Mutations in a minibinder against phosphoribosylglycinamide formyltransferase

Target, phosphoribosylglycinamide formyltransferase: MPHPIMFSDDDPLLAKVRKVALGFPEAFEKVSHGRPAFFVSKMFVMYGGSVRPQTKGADYVQYPRSIMVKVDESDRRALEQDRRFFYPAYLGPSGWLGLDLAATKKVDWNEVTELIDASYRLVAPRKLLLRLDEA

Starting binder, 94 residues: DERWRAAGRLGRRYAEQHNGGFRTRLAITYFVFLMLRLGVPEEEIERRLDEARSSEEFVRAATELAARYAGRMSEAERREAEHVLERLRRAMAR

The two are predicted to dock like this:
């Protein structure tokens, strides 16, 4: 069964996430599990995510205006202290965290850019990282 | 929670003061958070870290503060503090 579309192309936060993510070398977007996902061969950002419910049979808690990024283990320990971050269903065990962009009135786009950059660097081929560092 | 918010404010301030980026800010934030969790007053943390005029002095001040409160740490907390201080040292070494 295909996943329902869980985002709107009119979402201004998505527009800004696209601008940041697609600025990385060889990055491209495709819809994955009903959400915008950004790849360089492997996924390094997904826009929107969910949390597995504590109560059996309850609905997954949705964070439609969020980014899911892969994080270094030591950064994960620090970021888990920040209530804006959530442990995403399915991807959490693989070292991903979600940042709820709707948790605050203003989004810190420098922070978002740095999180996306760090995630990109965890998955991208070495030749592209060398290119990124020389640009 | 309130301790993390307080740590975040200090992390942003000190990272800016020491020309650090996101990773420096995060390392400082986590260090301050650990000290607050151990019951170190925010005012004492500020007093000690405000004295640093360089990145090297900052790391030294953080290390000395952690050492001062080592007696309140479990073995697991001591290992976490050592990890965080090493992370901070690397982030500020440029």
């Amino acid at each position: 069964m295909p996943h329902p579309i869980m985002f709107s192309d009119d979402d201004p936060l998505l527009a800004k996430v696209r601008k940041v993510a697609l600025g990385f070398p060889e990055a491209f977007e495709k819809v994955s599990h009903g959400r915008p996902a950004f790849f360089v061969s492997k996924m390094f950002v997904m826009y929107g995510g969910s949390v597995r419910p504590q109560t059996k049979g309850a609905d997954y808690v949705q964070y439609p205006r969020s980014i899911m990024v892969k994080v270094d283990e030591s950064d994960r320990r620090a970021l888990e202290q920040d209530r804006r971050f959530f442990y995403p269903a399915y991807l959490g065990p693989s070292g991903w965290l979600g940042l709820d962009l709707a948790a605050t009135k203003k989004v810190d786009w420098n922070e978002v850019t740095e999180l996306i950059d760090a995630s990109y660097r965890l998955v991208a081929p070495r030749k592209l990282l060398l290119r990124l560092d020389e640009a | 929670d309130e301790r993390w918010r307080a740590a975040g404010r200090l992390g942003r301030r000190y990272a800016e003061q020491h020309n650090g980026g996101f990773r420096t800010r995060l390392a400082i934030t986590y260090f301050v958070f650990l000290m607050l969790r151990l019951g170190v007053p925010e005012e004492e943390i500020e007093r000690r870290l405000d004295e640093a005029r360089s990145s090297e002095e900052f790391v030294r001040a953080a290390t000395e503060l952690a050492a001062r409160y080592a007696g309140r740490m479990s073995e697991a907390e001591r290992r976490e503090a050592e990890h965080v201080l090493e992370r901070l040292r690397r982030a500020m070494a440029r």

The site is mostly helical. One stretch of the target supplies S74, D75, R77, A78, L79 and Q81, followed by loop residues D82, R84 and F85, and another supplies E111, E114, L115 and D117. Acidic side chains are plentiful here, with a few nonpolar ones among them. The starting binder meets this surface mainly through helix 2, with further contacts from helices 1 and 5.

All structures and binding outcomes here are computed, and none has been checked by experiment. Each candidate carries one mutation and is compared with the template, the best design so far, which at first is the starting binder.

R5K leaves the binder's predicted hold on the target about as it is. In the template, R5 of helix 1 lies close to target R83, a pairing of two positive charges. Lysine keeps the charge on a shorter side chain and makes no steady contact with the target. Any repulsion relieved is probably too small to matter, and R5 stays.

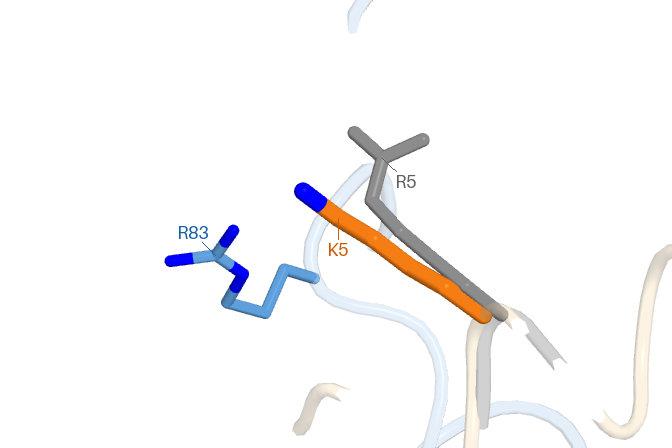
R5K near target R83, with the old side chain in gray, the new one in orange and target residues in blue. These views use one predicted model apiece and draw its polar contacts as dashes; the text goes by what most predictions agree on, which may be fewer bonds.

The sequence containing R25A is predicted to bind more loosely. Binder R25, on helix 2, forms a salt bridge with target E111. Alanine has neither the reach nor the charge to replace it, and the candidate has no reliable docked pose. The lost charge pair is a plausible cause, and the template keeps its arginine.

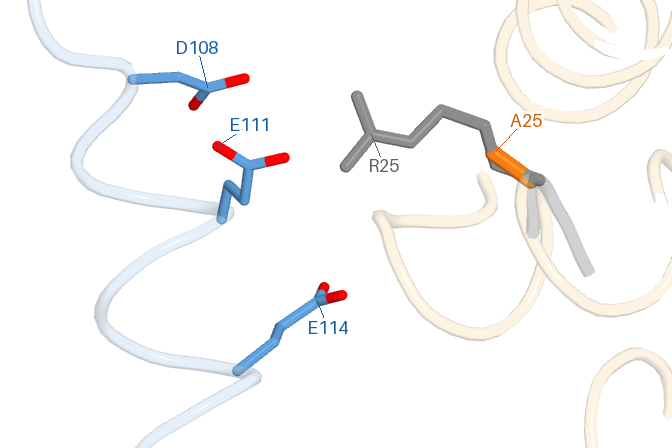
R25A with target D108, E111 and E114.

The L26W variant shows reduced binding in the prediction. L26 on binder helix 2 rests against target D75, A78 and L79. With tryptophan there, the binder cannot be placed with confidence, so there are no new contacts to read. A broad, rigid indole may be too large for the space that leucine fills. The mutation is dropped.

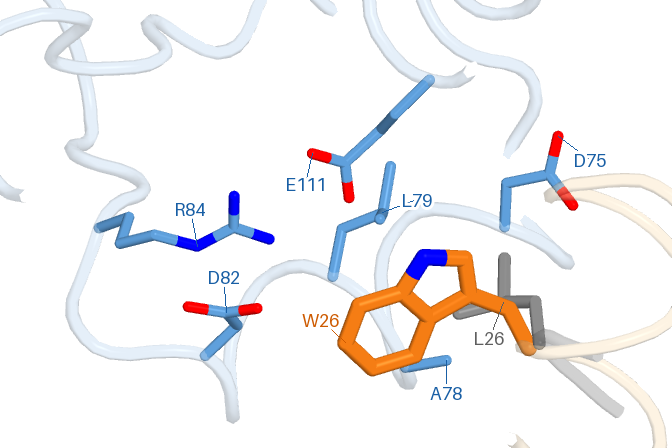
L26W with target D75, A78, L79, D82, R84 and E111.

E80V makes the modelled hold much looser than the template's. Binder E80 sits in helix 5 and has no steady target contact, and the valine candidate yields no dependable pose. The contacts do not explain this loss. Valine removes a charge and favors helices less than glutamate does, so an indirect effect on the binder is possible. E80 is retained.

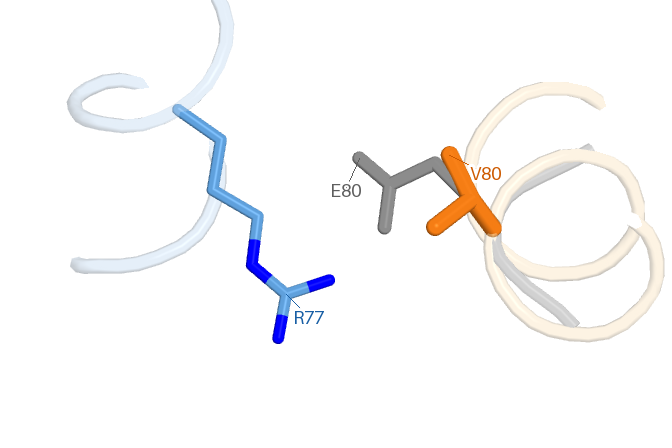
E80V with target R77, the variant superposed on the template's pose.

With F22S, the sequence is expected to bind more loosely. F22 on binder helix 2 lies against target E111, E114 and L115, and its backbone hydrogen-bonds to E114. The ring can cover both the leucine and the carbon portions of the glutamates. Small, polar serine offers little such surface, which may be why no convincing pose emerges. The template is unchanged.

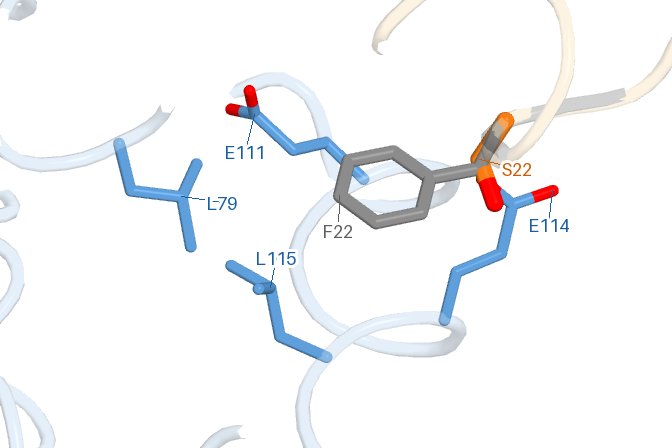
F22S with target L79, E111, E114 and L115, the variant superposed on the template's pose.

The W4N variant shows weaker predicted binding. From binder helix 1, W4 packs against target A78, Q81 and D82 and donates a hydrogen bond to D82. Asparagine can also donate hydrogen bonds, but it is much shorter and lacks the flat nonpolar face. Its pose is uncertain, suggesting that a polar group alone cannot stand in for the indole. W4 stays.

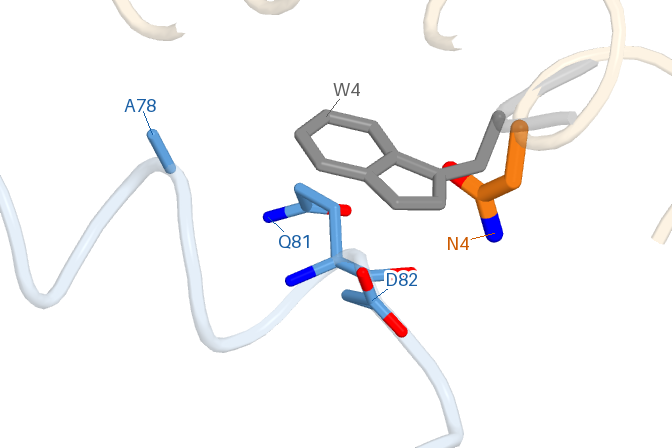
W4N with target A78, Q81 and D82, the variant superposed on the template's pose.

L26Y loosens the computed hold on the target. Leucine's packing against target D75, A78 and L79 gives way to a complex with no trustworthy arrangement. Tyrosine and tryptophan both fare worse here, which points to a space poorly suited to large aromatic rings. The template keeps L26.

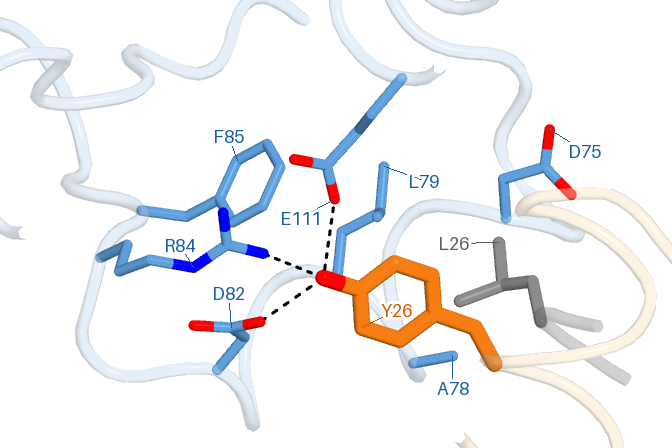
L26Y with target D75, A78, L79, D82, R84, F85 and E111.

The sequence containing F22V binds with about the same predicted tightness as the template. Valine preserves the packing against target E111, E114 and L115 and the backbone hydrogen bond to E114, although the pose shifts. Binder W4 trades target D82 for R77, the backbone of binder R23 bonds to E114, and binder R25 gains a salt bridge with D82. Binder Y30 meanwhile loses contact with target R77 and A78. Position 22 apparently does not need a ring if it stays nonpolar, but with no net gain F22 remains.

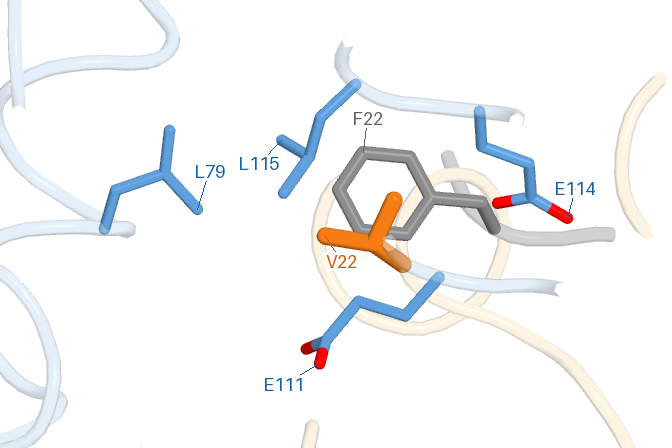
F22V with target L79, E111, E114 and L115.

The Y30Q variant shows essentially unchanged binding in the model. Y30, on binder helix 2, packs against target R77, A78 and Q81. In a shifted pose, glutamine instead hydrogen-bonds to target D75 and to the backbone of S74. Binder R23 gains a backbone bond to target E114 and a salt bridge with D117, and W4 again moves from D82 to R77. Packing is lost between binder F33 and target Q81, and between binder R87 and target S74. The gains and losses seem to cancel, and the mutation is not carried forward.

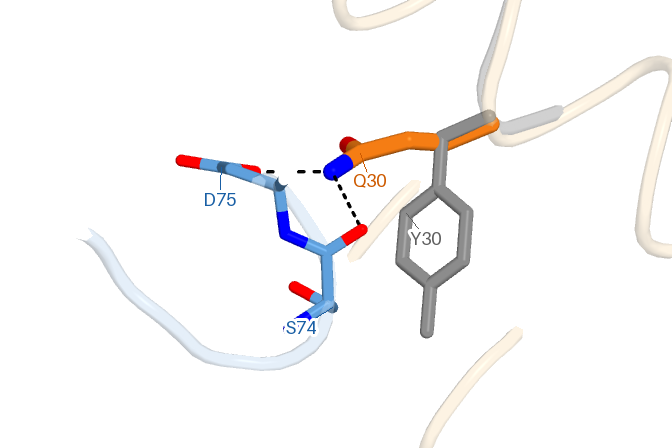
Y30Q with target S74 and D75, the old binder superposed on the new pose.

W4H leaves the predicted hold far looser. The tryptophan's contacts with target A78, Q81 and D82 are at stake again, and the histidine candidate settles into no clear pose. Histidine is aromatic and can donate a hydrogen bond, but it is smaller and more polar. Taken with W4N, this suggests that the indole's broad surface matters, though nothing in the contacts says why histidine costs more. W4 is kept.

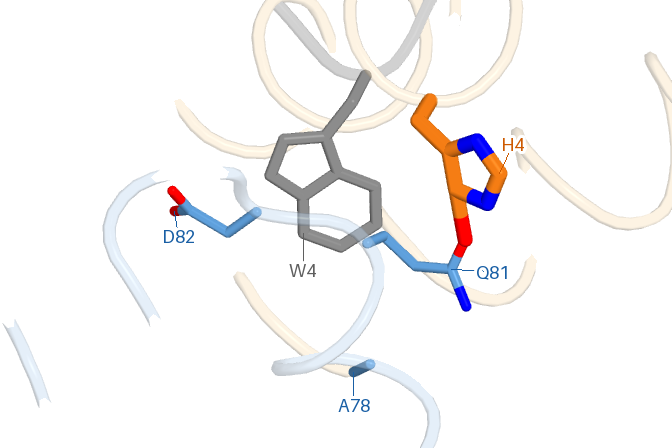
W4H with target A78, Q81 and D82.

The sequence containing Y30F is computed to bind more loosely. Phenylalanine retains the ring that lies against target R77, A78 and Q81 and lacks only the hydroxyl, yet the binder's placement becomes unreliable. Y30 shows no hydrogen bond to the target, so its contacts give no direct explanation. Since glutamine is tolerated, the position may prefer a side chain with a polar end. The template stands.

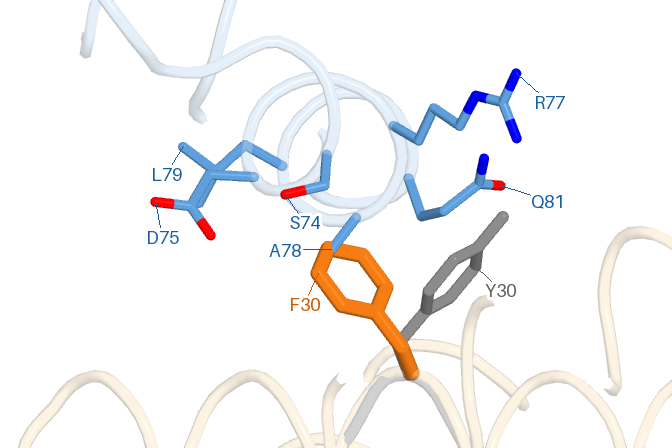
Y30F with target S74, D75, R77, A78, L79 and Q81, the variant superposed on the template's pose.

The Y30R variant shows improved predicted binding. The pose shifts, and tyrosine's packing on target R77, A78 and Q81 is replaced by an arginine that lies against S74, hydrogen-bonds to it and forms a salt bridge with D75. Binder F22 now also reaches target L79, the R23 backbone bonds to E114, and W4 exchanges D82 for R77. Binder L26 loses target A78, and F33 loses Q81. Arginine engages the same target residues as glutamine did, so its added charge pair and packing are the likely advantage. This candidate becomes the template.

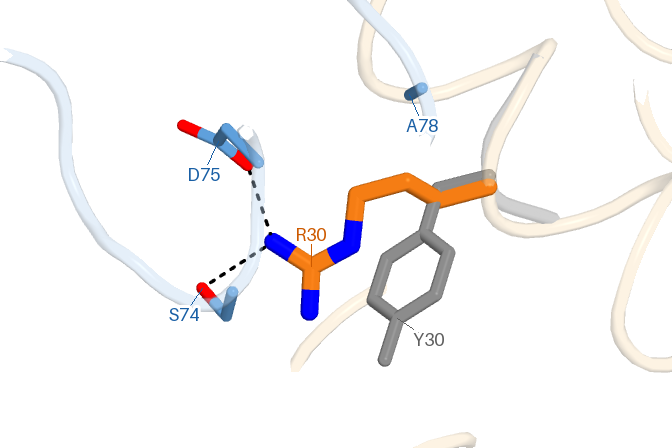
Y30R with target S74, D75 and A78, the old binder superposed on the new pose.

L26I makes the modelled hold much tighter than that of the R30 template. In this pose leucine touches target D75 and L79, while isoleucine keeps both and recovers A78. Binder R12 also gains a hydrogen bond to the backbone of target Q81. The two side chains are the same size, but isoleucine branches closer to the backbone, and that shape may sit better against the target helix. L26I joins Y30R in the template.

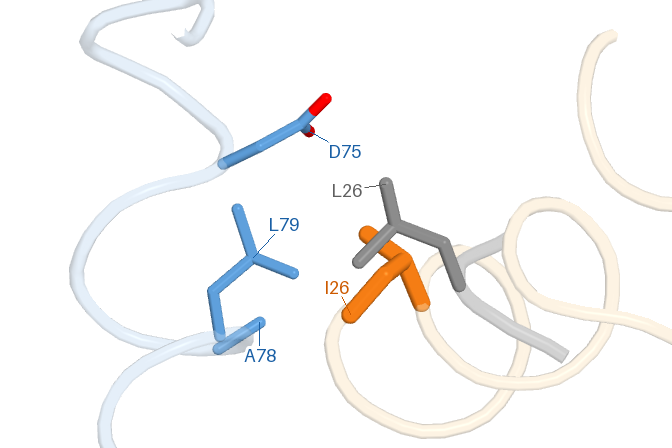
L26I with target D75, A78 and L79.

The sequence containing F22R is predicted to bind far more loosely. F22 currently packs against target L79, E111, E114 and L115, with its backbone bonded to E114. Arginine still lies against L79, E111 and L115 and forms a salt bridge with E114, but the backbone bond disappears. Binder R23 loses both its own backbone bond to E114 and its salt bridge with target D117, and binder R12 releases Q81. The new charge pair seems a poor trade for these contacts, and a charged group may be ill suited to a spot beside the target's leucines. F22 stays.

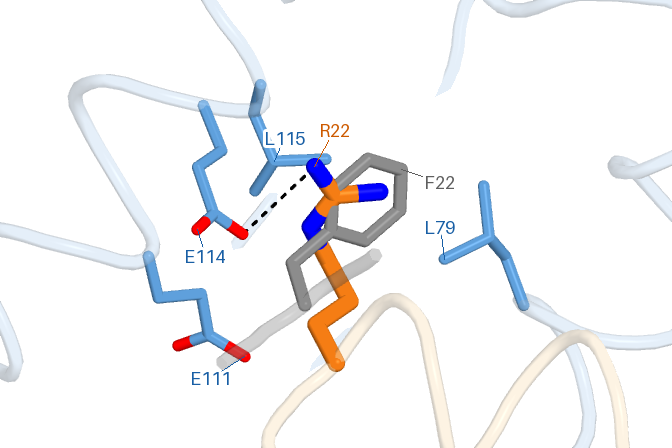
F22R with target L79, E111, E114 and L115.

The R30Q variant shows greatly reduced binding in the prediction. Arginine's salt bridge with target D75 and its packing on S74 are gone, and glutamine makes only a hydrogen bond to the S74 backbone. Glutamine matched tyrosine earlier, but the comparison is now with arginine in a binder carrying I26. A neutral amide apparently cannot replace the charged group, and R30 is retained.

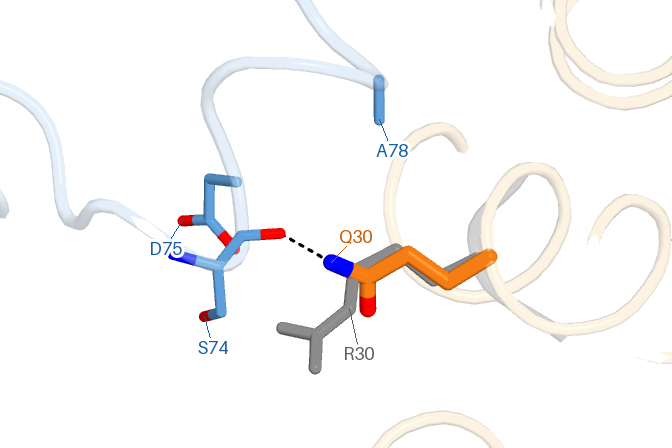
R30Q with target S74, D75 and A78.

R30S leaves the expected hold much looser. Serine hydrogen-bonds to target D75 and the S74 backbone, but lacks arginine's salt bridge and packing. In helix 5, binder H83 and R87 gain contacts with target D72. Elsewhere binder R12 loses its bond to target Q81, F22 stops packing on E114, and R25 loses its salt bridge with E111. Reaching the same partners with a short, neutral side chain seems insufficient, so the template keeps R30.

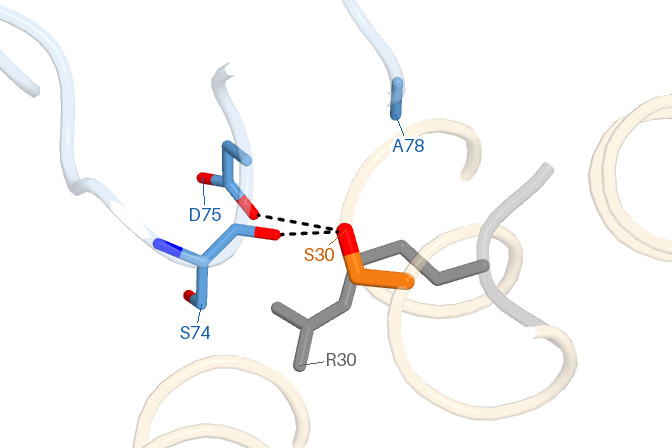
R30S with target S74, D75 and A78.

The sequence containing F22W binds about as tightly as the template in the computation. Tryptophan keeps the packing on target L79, E111, E114 and L115, extends it to A118, and hydrogen-bonds to E114 through its side chain in place of the backbone. Binder R23 swaps its backbone bond to E114 for a salt bridge, and R12 loses target Q81. There is room for a larger ring here, but the extra surface brings no net benefit, and the mutation is set aside.

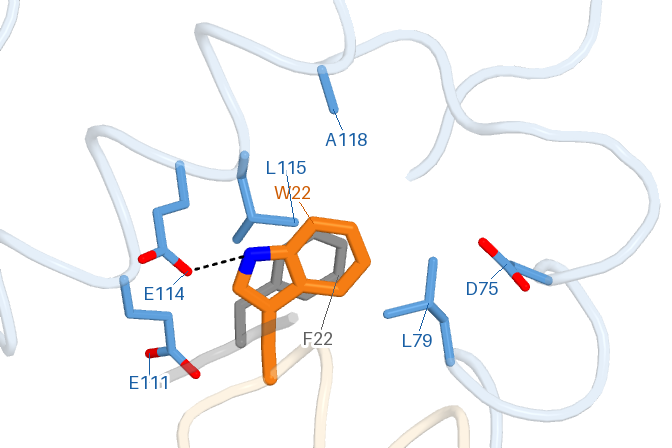
F22W with target D75, L79, E111, E114, L115 and A118.

The F22I variant shows improved predicted binding. Isoleucine packs against the same target residues as phenylalanine, L79, E111, E114 and L115, and keeps the backbone hydrogen bond to E114. Binder I26 loses its contact with target A78, so that contact is evidently dispensable here. The contacts do not account for the gain, though a branched aliphatic side chain slightly larger than valine may fit more closely. F22I enters the template.

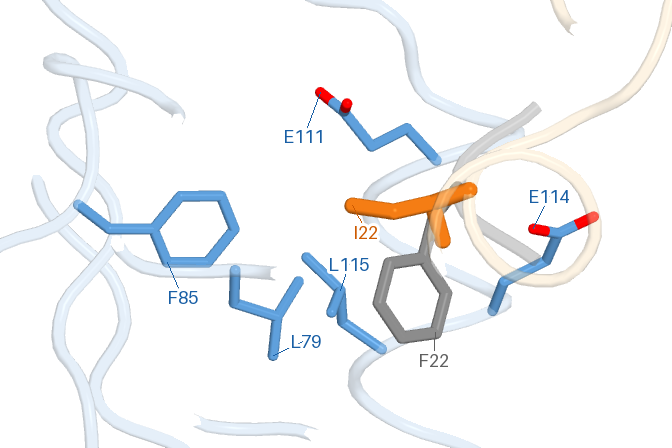
F22I with target L79, F85, E111, E114 and L115.

The best design overall carries F22I+L26I+Y30R. It is predicted to bind far better than the starting binder, and its interface is modelled with confidence.

Final binder: DERWRAAGRLGRRYAEQHNGGIRTRIAITRFVFLMLRLGVPEEEIERRLDEARSSEEFVRAATELAARYAGRMSEAERREAEHVLERLRRAMAR

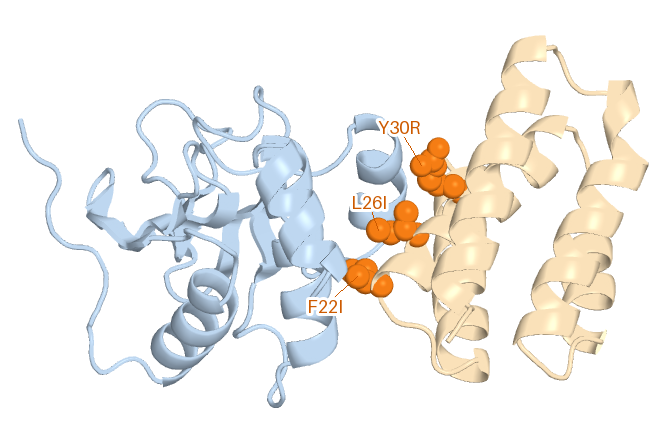
The whole final complex, with the target in pale blue, the binder in pale orange and the side chains that differ from the start as orange spheres.

For this target, the predictions favor a helix with nonpolar side chains at the center of its face and arginines around them. Isoleucine does best of the residues tried at binder position 22, against target L79, E111, E114 and L115, and at position 26, against D75 and L79. Binder T29 adds packing on target A78. Position 4 favors tryptophan, which lies across target R77, A78 and Q81.

Around this center, long positive side chains meet the target's acids. Position 30 favors arginine, which engages both S74 and D75, and R25 is worth keeping for its salt bridges with E111 and D82, despite the nearby target R84. Binder R23 pairs with D117 and R87 with D75, though neither position was varied. The backbone hydrogen bonds from positions 22 and 23 to E114 also appear worth preserving.

The predictions argue against large aromatics at 26, serine or arginine at 22, smaller polar residues at 4, alanine at 25, and neutral replacements for R30. They also disfavor valine at binder position 80, even though the glutamate it replaces makes no steady contact with the target.